Changes to a minibinder against an SH3 domain-containing protein

The target was an SH3 domain-containing protein from Sphingomonas daechungensis.

Target sequence: MLLVDDRALVDFGGGEGKDAFRSAWELGSAGQSKVWDELKEALSLGCALRESVAVAPSFPSQLDPDADMFESALAVHPGALVRDKDGKALGKLDWEVVTVIELPEQGDARIKLADGREAYVAPGDLRSAADYRLTMERKSGAWKITAFVAGD

Starting binder sequence: NSFSELLALLRKVNGSESEAARFLVEEGIEEVEEMQKEGKSEEEIEKTIDTIIEAIELLMKIDKALQ

Co-folded model of the target and the binder:
């Protein structure tokens, strides 16, 4: 279909930005709505800006320098309930980053709180720092999408 | 209808400095057109359009804050 052609070319810097975004969609094995759902979720969790690079969600780029992104997760639901090993309520998490010690196939995730205590939380209340991230770069006076990837 | 809303969003972003938003609107239009060619249900197409519009509106808010 030639109707939606080059009228509004978005410059991703050769093959980088546009190809990177399309590659992330292909790697996601997405049905069309699933990829757009992932994009919506990533954009809903803040944006970190450093010089000419913006990343959403914001929290993965703000981890402690020695933190492992594959073991870091954000509590994404307000009031995510955390319990100790005996099931006793320890409190709630509000938009906090935790370390994931174990993520079993079923049951609660075992996490490490900022104060060092172990706790348990529903895995649906966590978003991994290694989940999809949208990167934008300011090029020639305009913000352009340069990546939408999960993992490394 | 929902597709005409997406086209209206394209016209809205064409004059903006948000090239990222223009890219996403154009990709969204292309995907909806592909879904129509594939014979996807009207309900599935409208749900996809709603998700696309929501994502682009979030991006536009971010882009505005970055100005």
């Amino acid at each position: 279909m030639l109707l939606v052609d080059d009228r509004a070319l978005v410059d991703f810097g050769g093959g980088e930005g546009k190809d990177a975004f399309r590659s992330a969609w292909e790697l996601g094995s997405a049905g069309q709505s699933k990829v757009w759902d992932e994009l919506k979720e990533a954009l809903s969790l803040g944006c970190a800006l450093r010089e000419s690079v913006a990343v959403a969600p914001s929290f993965p780029s703000q981890l402690d320098p020695d933190a492992d992104m594959f073991e870091s997760a954000l509590a994404v639901h307000p009031g995510a309930l955390v319990r100790d090993k005996d099931g006793k309520a320890l409190g709630k998490l509000d938009w906090e980053v935790v370390t994931v010690i174990e993520l079993p196939e079923q049951g609660d995730a075992r996490i490490k709180l900022a104060d060092g205590r172990e706790a348990y939380v529903a895995p649906g209340d966590l978003r991994s720092a290694a989940d999809y991230r949208l990167t934008m770069e300011r090029k020639s006076g305009a913000w352009k999408i340069t990546a939408f990837v999960a993992g490394d | 209808n929902s597709f005409s809303e997406l086209l209206a969003l394209l016209r809205k972003v064409n004059g903006s400095e948000s090239e990222a938003a223009r890219f996403l609107v154009e990709e969204g239009i292309e995907e909806v057109e592909e879904m129509q060619k594939e014979g996807k249900s009207e309900e599935e197409i409208e749900k996809t359009i709603d998700t696309i519009i929501e994502a682009i509106e979030l991006l536009m808010k971010i882009d505005k804050a970055l100005q």

All structures here were modeled, so every effect on binding is a prediction rather than a measurement.

Step 1. With the starting binder as the template, the first change was L24V, in helix 2. The leucine lay against a hydrophobic patch formed by the target's F21, W36, L39 and I145. The variant was predicted to bind worse. Valine reached only W36 and the binder shifted on the target, probably because the shorter side chain could not span the patch.

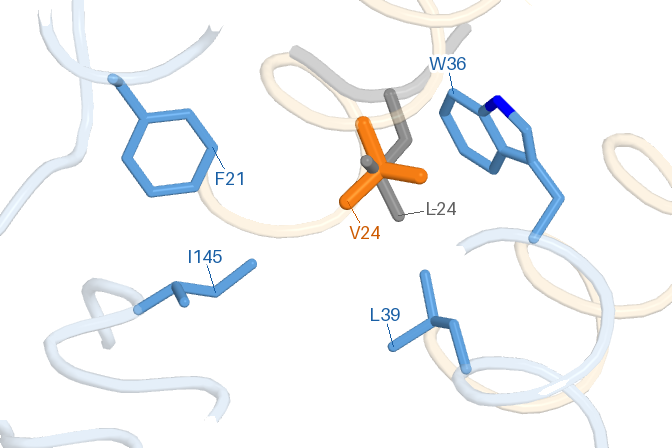
L24V beside target F21, W36, L39 and I145, with the old side chain in gray, the new one in orange and target residues in blue. Throughout, dashed lines are the polar contacts of just the one model drawn; some don't hold up in repeat predictions, and the text doesn't count them.

Step 2. I52W and A55W were made together in helix 3, where I52 touched target W36 and A55 sat against target L39 and K40. The pair was expected to reduce affinity sharply. The model could no longer place the binder reliably, leaving no contacts to interpret. Two indole rings may have been too bulky for a closely fitted helix face, but neither was tested alone.

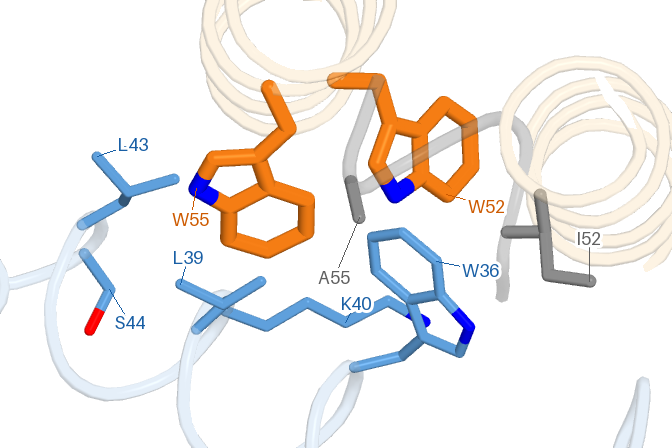
I52W and A55W, with target W36, L39, K40, L43 and S44.

Step 3. E54Q removed the charge from a helix 3 glutamate that lay along target K40 and formed a salt bridge with it. Predicted binding was essentially unchanged, and the template was kept. Glutamine still rested on the lysine, while the binder's M35 picked up target A30 and G31. The salt bridge seemed dispensable, as ion pairs often are when water competes for both partners.

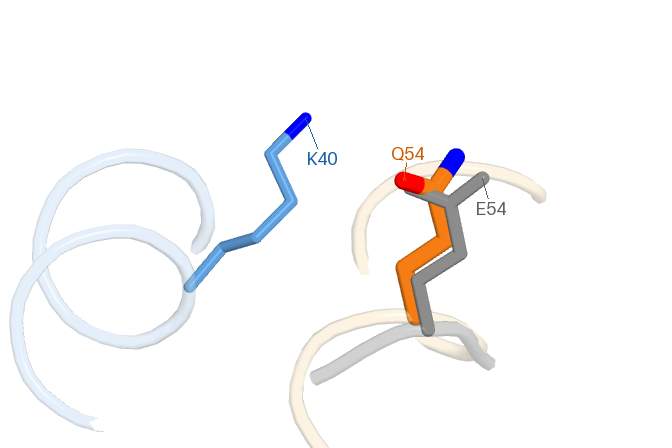
E54Q next to target K40.

Step 4. I52K put a long, charged side chain in place of the isoleucine touching target W36. This variant was predicted to bind about as well as the template and was not adopted. Lysine also lay against W36, presumably using its methylene groups as the hydrophobic surface. The binder's I56 gained contact with that ring as its E27 lost it.

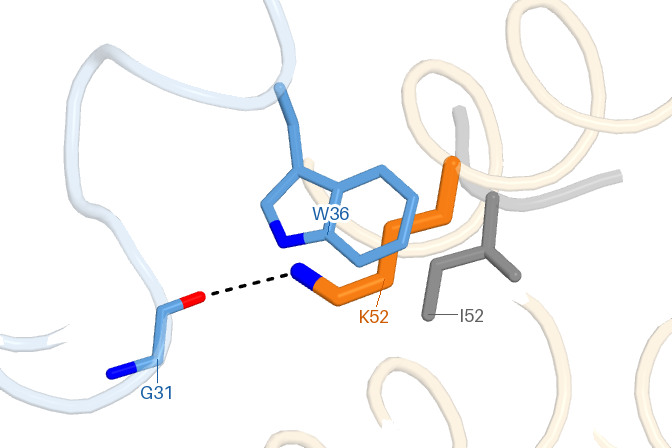
I52K with target G31 and W36.

Step 5. F23V replaced a helix 2 ring that rested on target K18 and F21. The change was expected to reduce affinity. Valine kept K18 but lost F21, and the backbone hydrogen bond between binder A20 and target W143 disappeared as well. The phenylalanine probably both supplied aromatic packing and held the start of the helix in place.

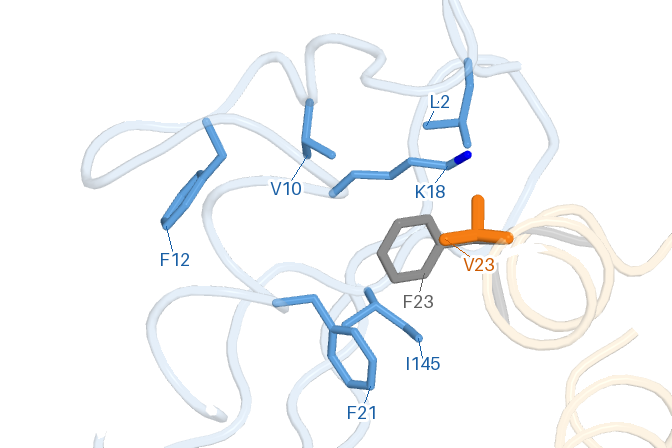
F23V among target L2, V10, F12, K18, F21 and I145.

Step 6. L24I swapped the leucine on target F21, W36, L39 and I145 for its isomer. The resulting design was predicted to bind worse. Isoleucine held on to W36, L39 and I145 but missed F21. Like valine, it branches close to the backbone, so the patch appeared to favor the shape of leucine as well as its size.

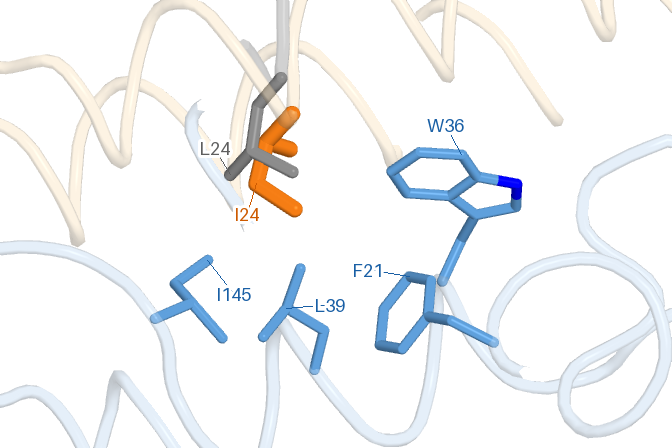
L24I facing target F21, W36, L39 and I145.

Step 7. E27L changed a helix 2 glutamate that formed a salt bridge with target R22 and touched target W25 and W36. This was expected to enhance affinity, and the variant became the template. The leucine met F21, W36 and L27 of the target, while the binder's M35, E38 and K40 gained contacts with the target's loop at A30 and G31. An uncharged side chain probably suited these nonpolar surroundings, and binder E30 was still there to pair with R22.

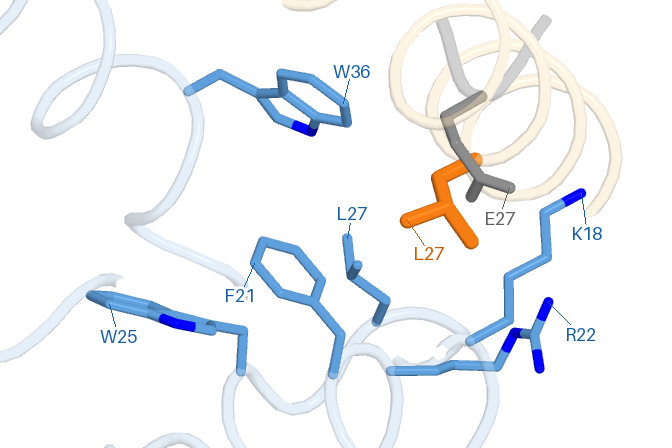
Binder E27L with target K18, F21, R22, W25, L27 and W36.

Step 8. L24A and L27F came together. In the template, binder L24 touched target W36, L39 and I145, and the leucine at 27 touched target F21, L27 and W36. The double variant was predicted to bind worse. Phenylalanine reached F21, R22, W25 and W36, but alanine only grazed F21 and W36, and the backbone hydrogen bond from binder A20 to target W143 was lost. The earlier results at 24 made alanine a likely cause, though the two effects were not separated.

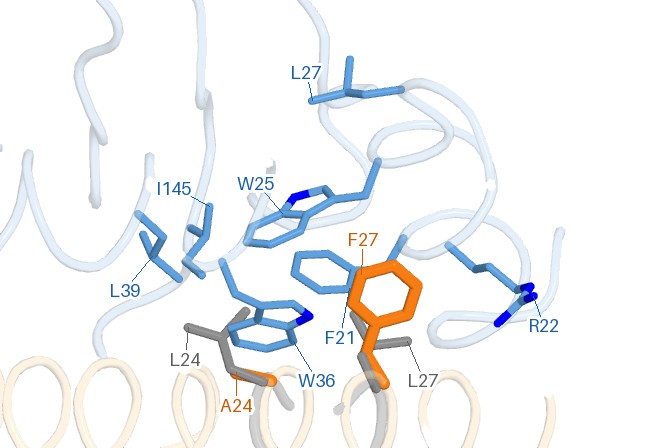
Binder L24A and L27F with target F21, R22, W25, L27, W36, L39 and I145.

Step 9. T51Y enlarged a helix 3 threonine that sat against target W36 and D37. The models pointed to reduced affinity. Tyrosine left both residues and lay on target Q32 instead, and binder E38 lost touch with target A30. The ring was probably too large for the space the threonine had filled.

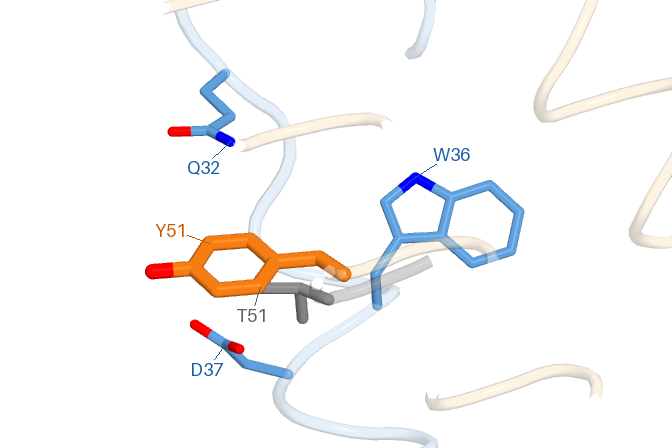
T51Y near target Q32, W36 and D37.

Step 10. A20Y and E31Y were combined in helix 2. A20 touched target I145 and made a backbone hydrogen bond to target W143, while E31 touched target L27 and hydrogen-bonded to target W36 and the G31 backbone. The design was predicted to bind better, and both changes entered the template. Y20 spread over target F12, M136, W143 and I145. Y31 lay against target A30, G31, S33 and W36 and hydrogen-bonded to the backbone of G31, Q32 and S33. The added packing and loop hydrogen bonds apparently outweighed the loss of binder E19's salt bridge to target K144, although neither tyrosine could be credited alone.

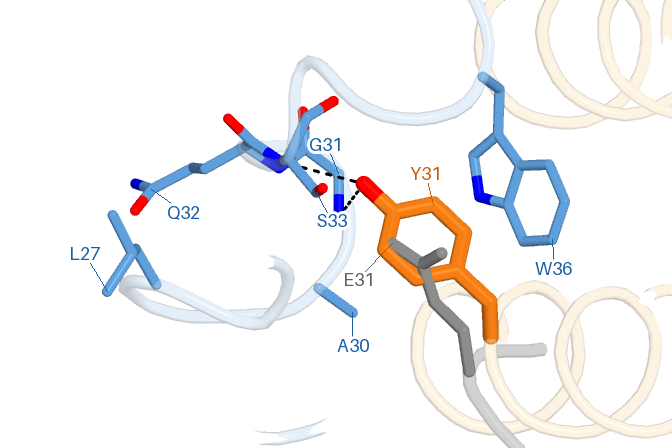
Binder E31Y with target L27, A30, G31, Q32, S33 and W36.

Step 11. S18D altered a serine in the loop just before helix 2, which had no consistent contact with the target. The change was expected to reduce affinity. Aspartate made no lasting contact either, yet binder Y31 lost its packing on target G31 and S33 and its hydrogen bond to Q32. The contacts did not explain how the effect traveled that far.

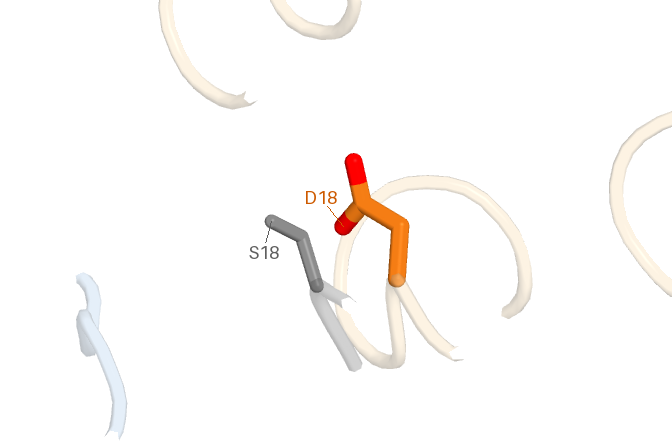
S18D, with no target residue close enough to be drawn.

Step 12. E30W and I62S replaced, respectively, the helix 2 glutamate paired with target R22 and a helix 3 isoleucine resting on target L43 and C47. This variant was predicted to bind far worse. The binder moved, leaving the tryptophan on target M1 and the serine only brushing target L43 and G46, while binder F23 came off target K18 and F21. Losing either the salt bridge or the hydrophobic contact could have unseated it.

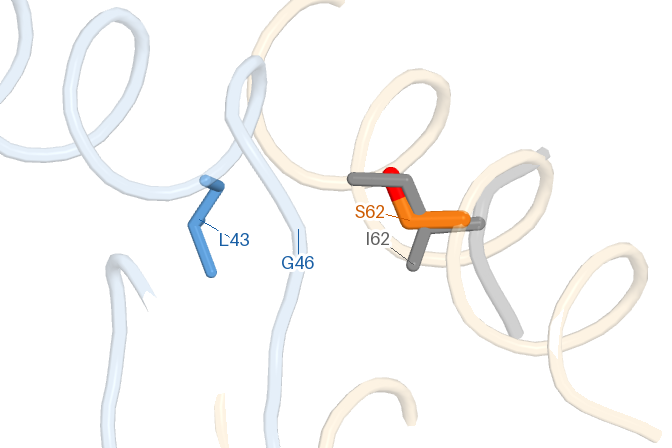
I62S with target L43 and G46, the old binder laid onto the new pose.

Step 13. E30F changed the salt-bridge partner of target R22 on its own. A large reduction in affinity was expected. Phenylalanine hardly reached the arginine, and the binder's L27 lost contact with it too. The carboxylate at 30 therefore seemed to secure this part of the interface in a way a ring could not, which may also account for some of the loss in step 12.

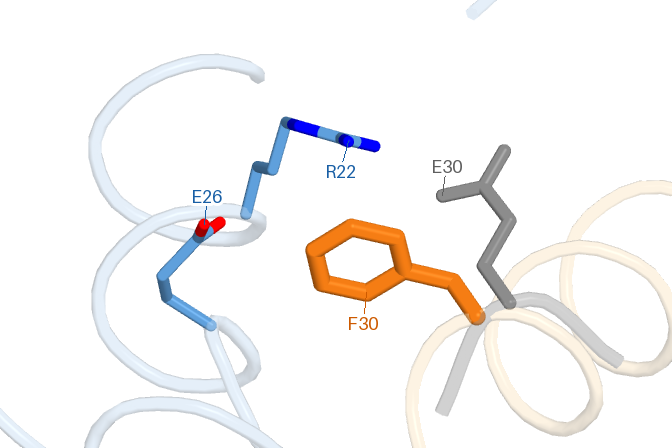
E30F near target R22 and E26.

Step 14. Y20P replaced the tyrosine lying over target F12, M136, W143 and I145. The variant was predicted to bind much like the template, which stayed as it was. Proline kept M136, W143 and I145, and binder E26 formed a salt bridge with target K18. Proline is often tolerated in the first turn of a helix, and its small ring apparently covered enough of the patch. This hinted that Y31 had mattered more in step 10, without proving it.

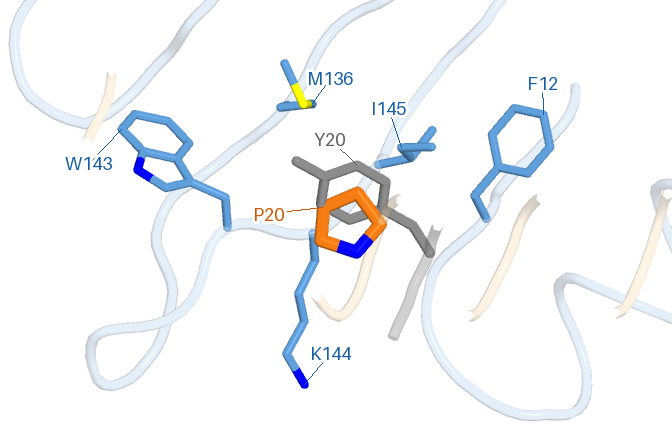
Y20P with target F12, M136, W143, K144 and I145.

Step 15. T51N put an amide in place of the threonine, which in this template touched target W36, D37 and K40. The design was predicted to bind worse. Asparagine hydrogen-bonded to D37 and K40 but gave up the close packing, including that on W36. Since tyrosine had also left W36, a compact fit against the tryptophan seemed worth more than added polar contacts.

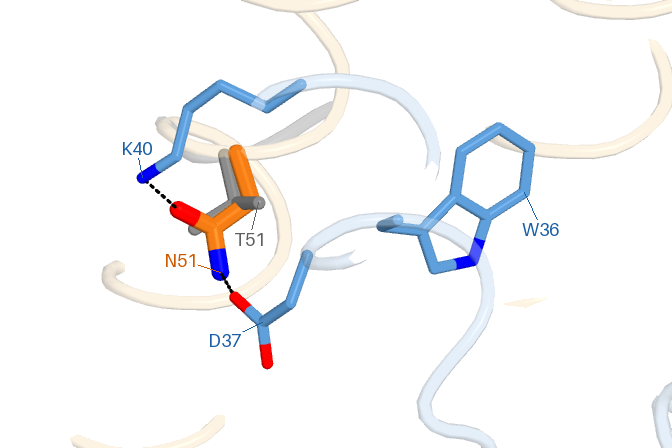
T51N beside target W36, D37 and K40.

Step 16. L66Y changed the leucine near the end of helix 3 that nestled among target L49, A54, M136 and W143. It was expected to reduce affinity greatly. Tyrosine retained L49 and W143 but lost A54 and M136. A long, flat ring with a polar tip probably could not settle into this hydrophobic site as leucine had.

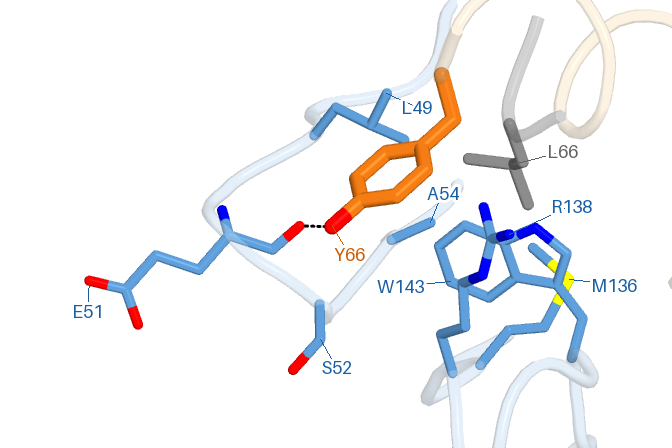
L66Y with target L49, E51, S52, A54, M136, R138 and W143.

Step 17. L27Q returned to the binder's leucine at 27, which now lay against target F21, R22 and W36. The variant was predicted to bind better and was carried forward. Glutamine hydrogen-bonded to target R22 while resting against R22, L27 and W36 of the target. It probably combined the merits of its predecessors, being uncharged like leucine but able to engage the arginine like glutamate.

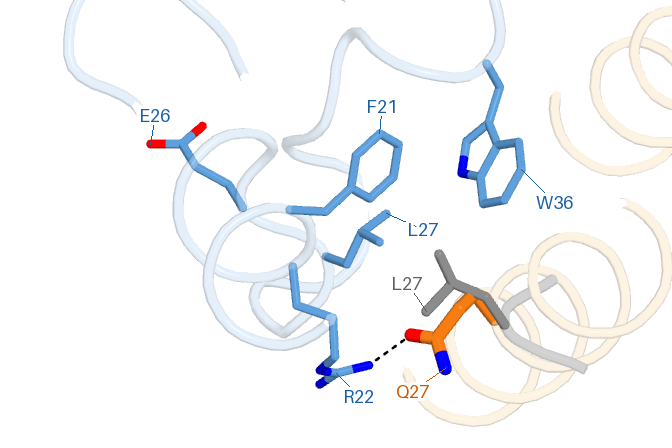
Binder L27Q with target F21, R22, E26, L27 and W36.

The best design overall came from step 17 and differed from the start by A20Y, E27Q and E31Y. It was predicted to bind far better than the starting binder, with a confidently modeled interface.

Final binder sequence: NSFSELLALLRKVNGSESEYARFLVEQGIEYVEEMQKEGKSEEEIEKTIDTIIEAIELLMKIDKALQ

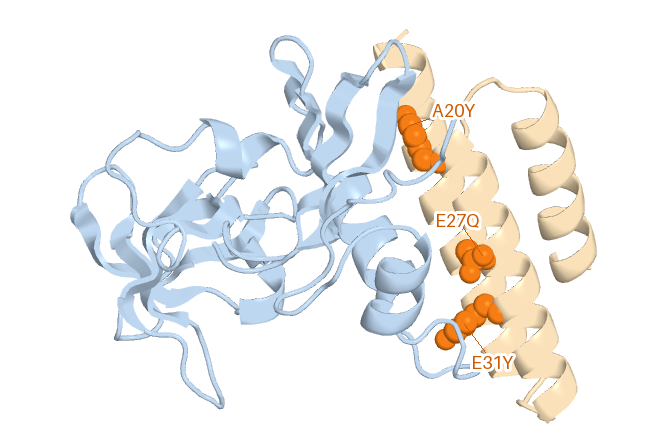
The whole final complex, with the target in pale blue, the binder in pale orange and the side chains that differ from the start as orange spheres.

The predictions favored two binder helices fitted closely to the target's hydrophobic surface, with a few polar contacts alongside. On helix 2, they favored an aromatic ring at 23 against target F21 and leucine at 24 against target F21 and L39. Target R22 was best served by glutamate at 30 and a neutral hydrogen-bonding glutamine at 27. Tyrosine at 31, covering target W36 and bonding to the loop backbone from G31 to S33, came with a predicted gain, though only in company with Y20. Position 20 accepted tyrosine or proline over target W143 and I145.

On helix 3, the models favored a compact threonine at 51 against target W36 and leucine at 66 against target L49, A54 and W143. Binder A55, L58, L59 and I62 lined the target helix around L39 to S44, but none was varied alone. There was latitude at 52, which took lysine, and at 54, which did not need its charge.

The changes to avoid, by these predictions, were a smaller or beta-branched residue at 24, valine at 23, an aromatic at 30, tyrosine or asparagine at 51, tyrosine at 66 and aspartate at 18. Paired tryptophans at 52 and 55 were also strongly disfavored, and serine at 62 remained suspect.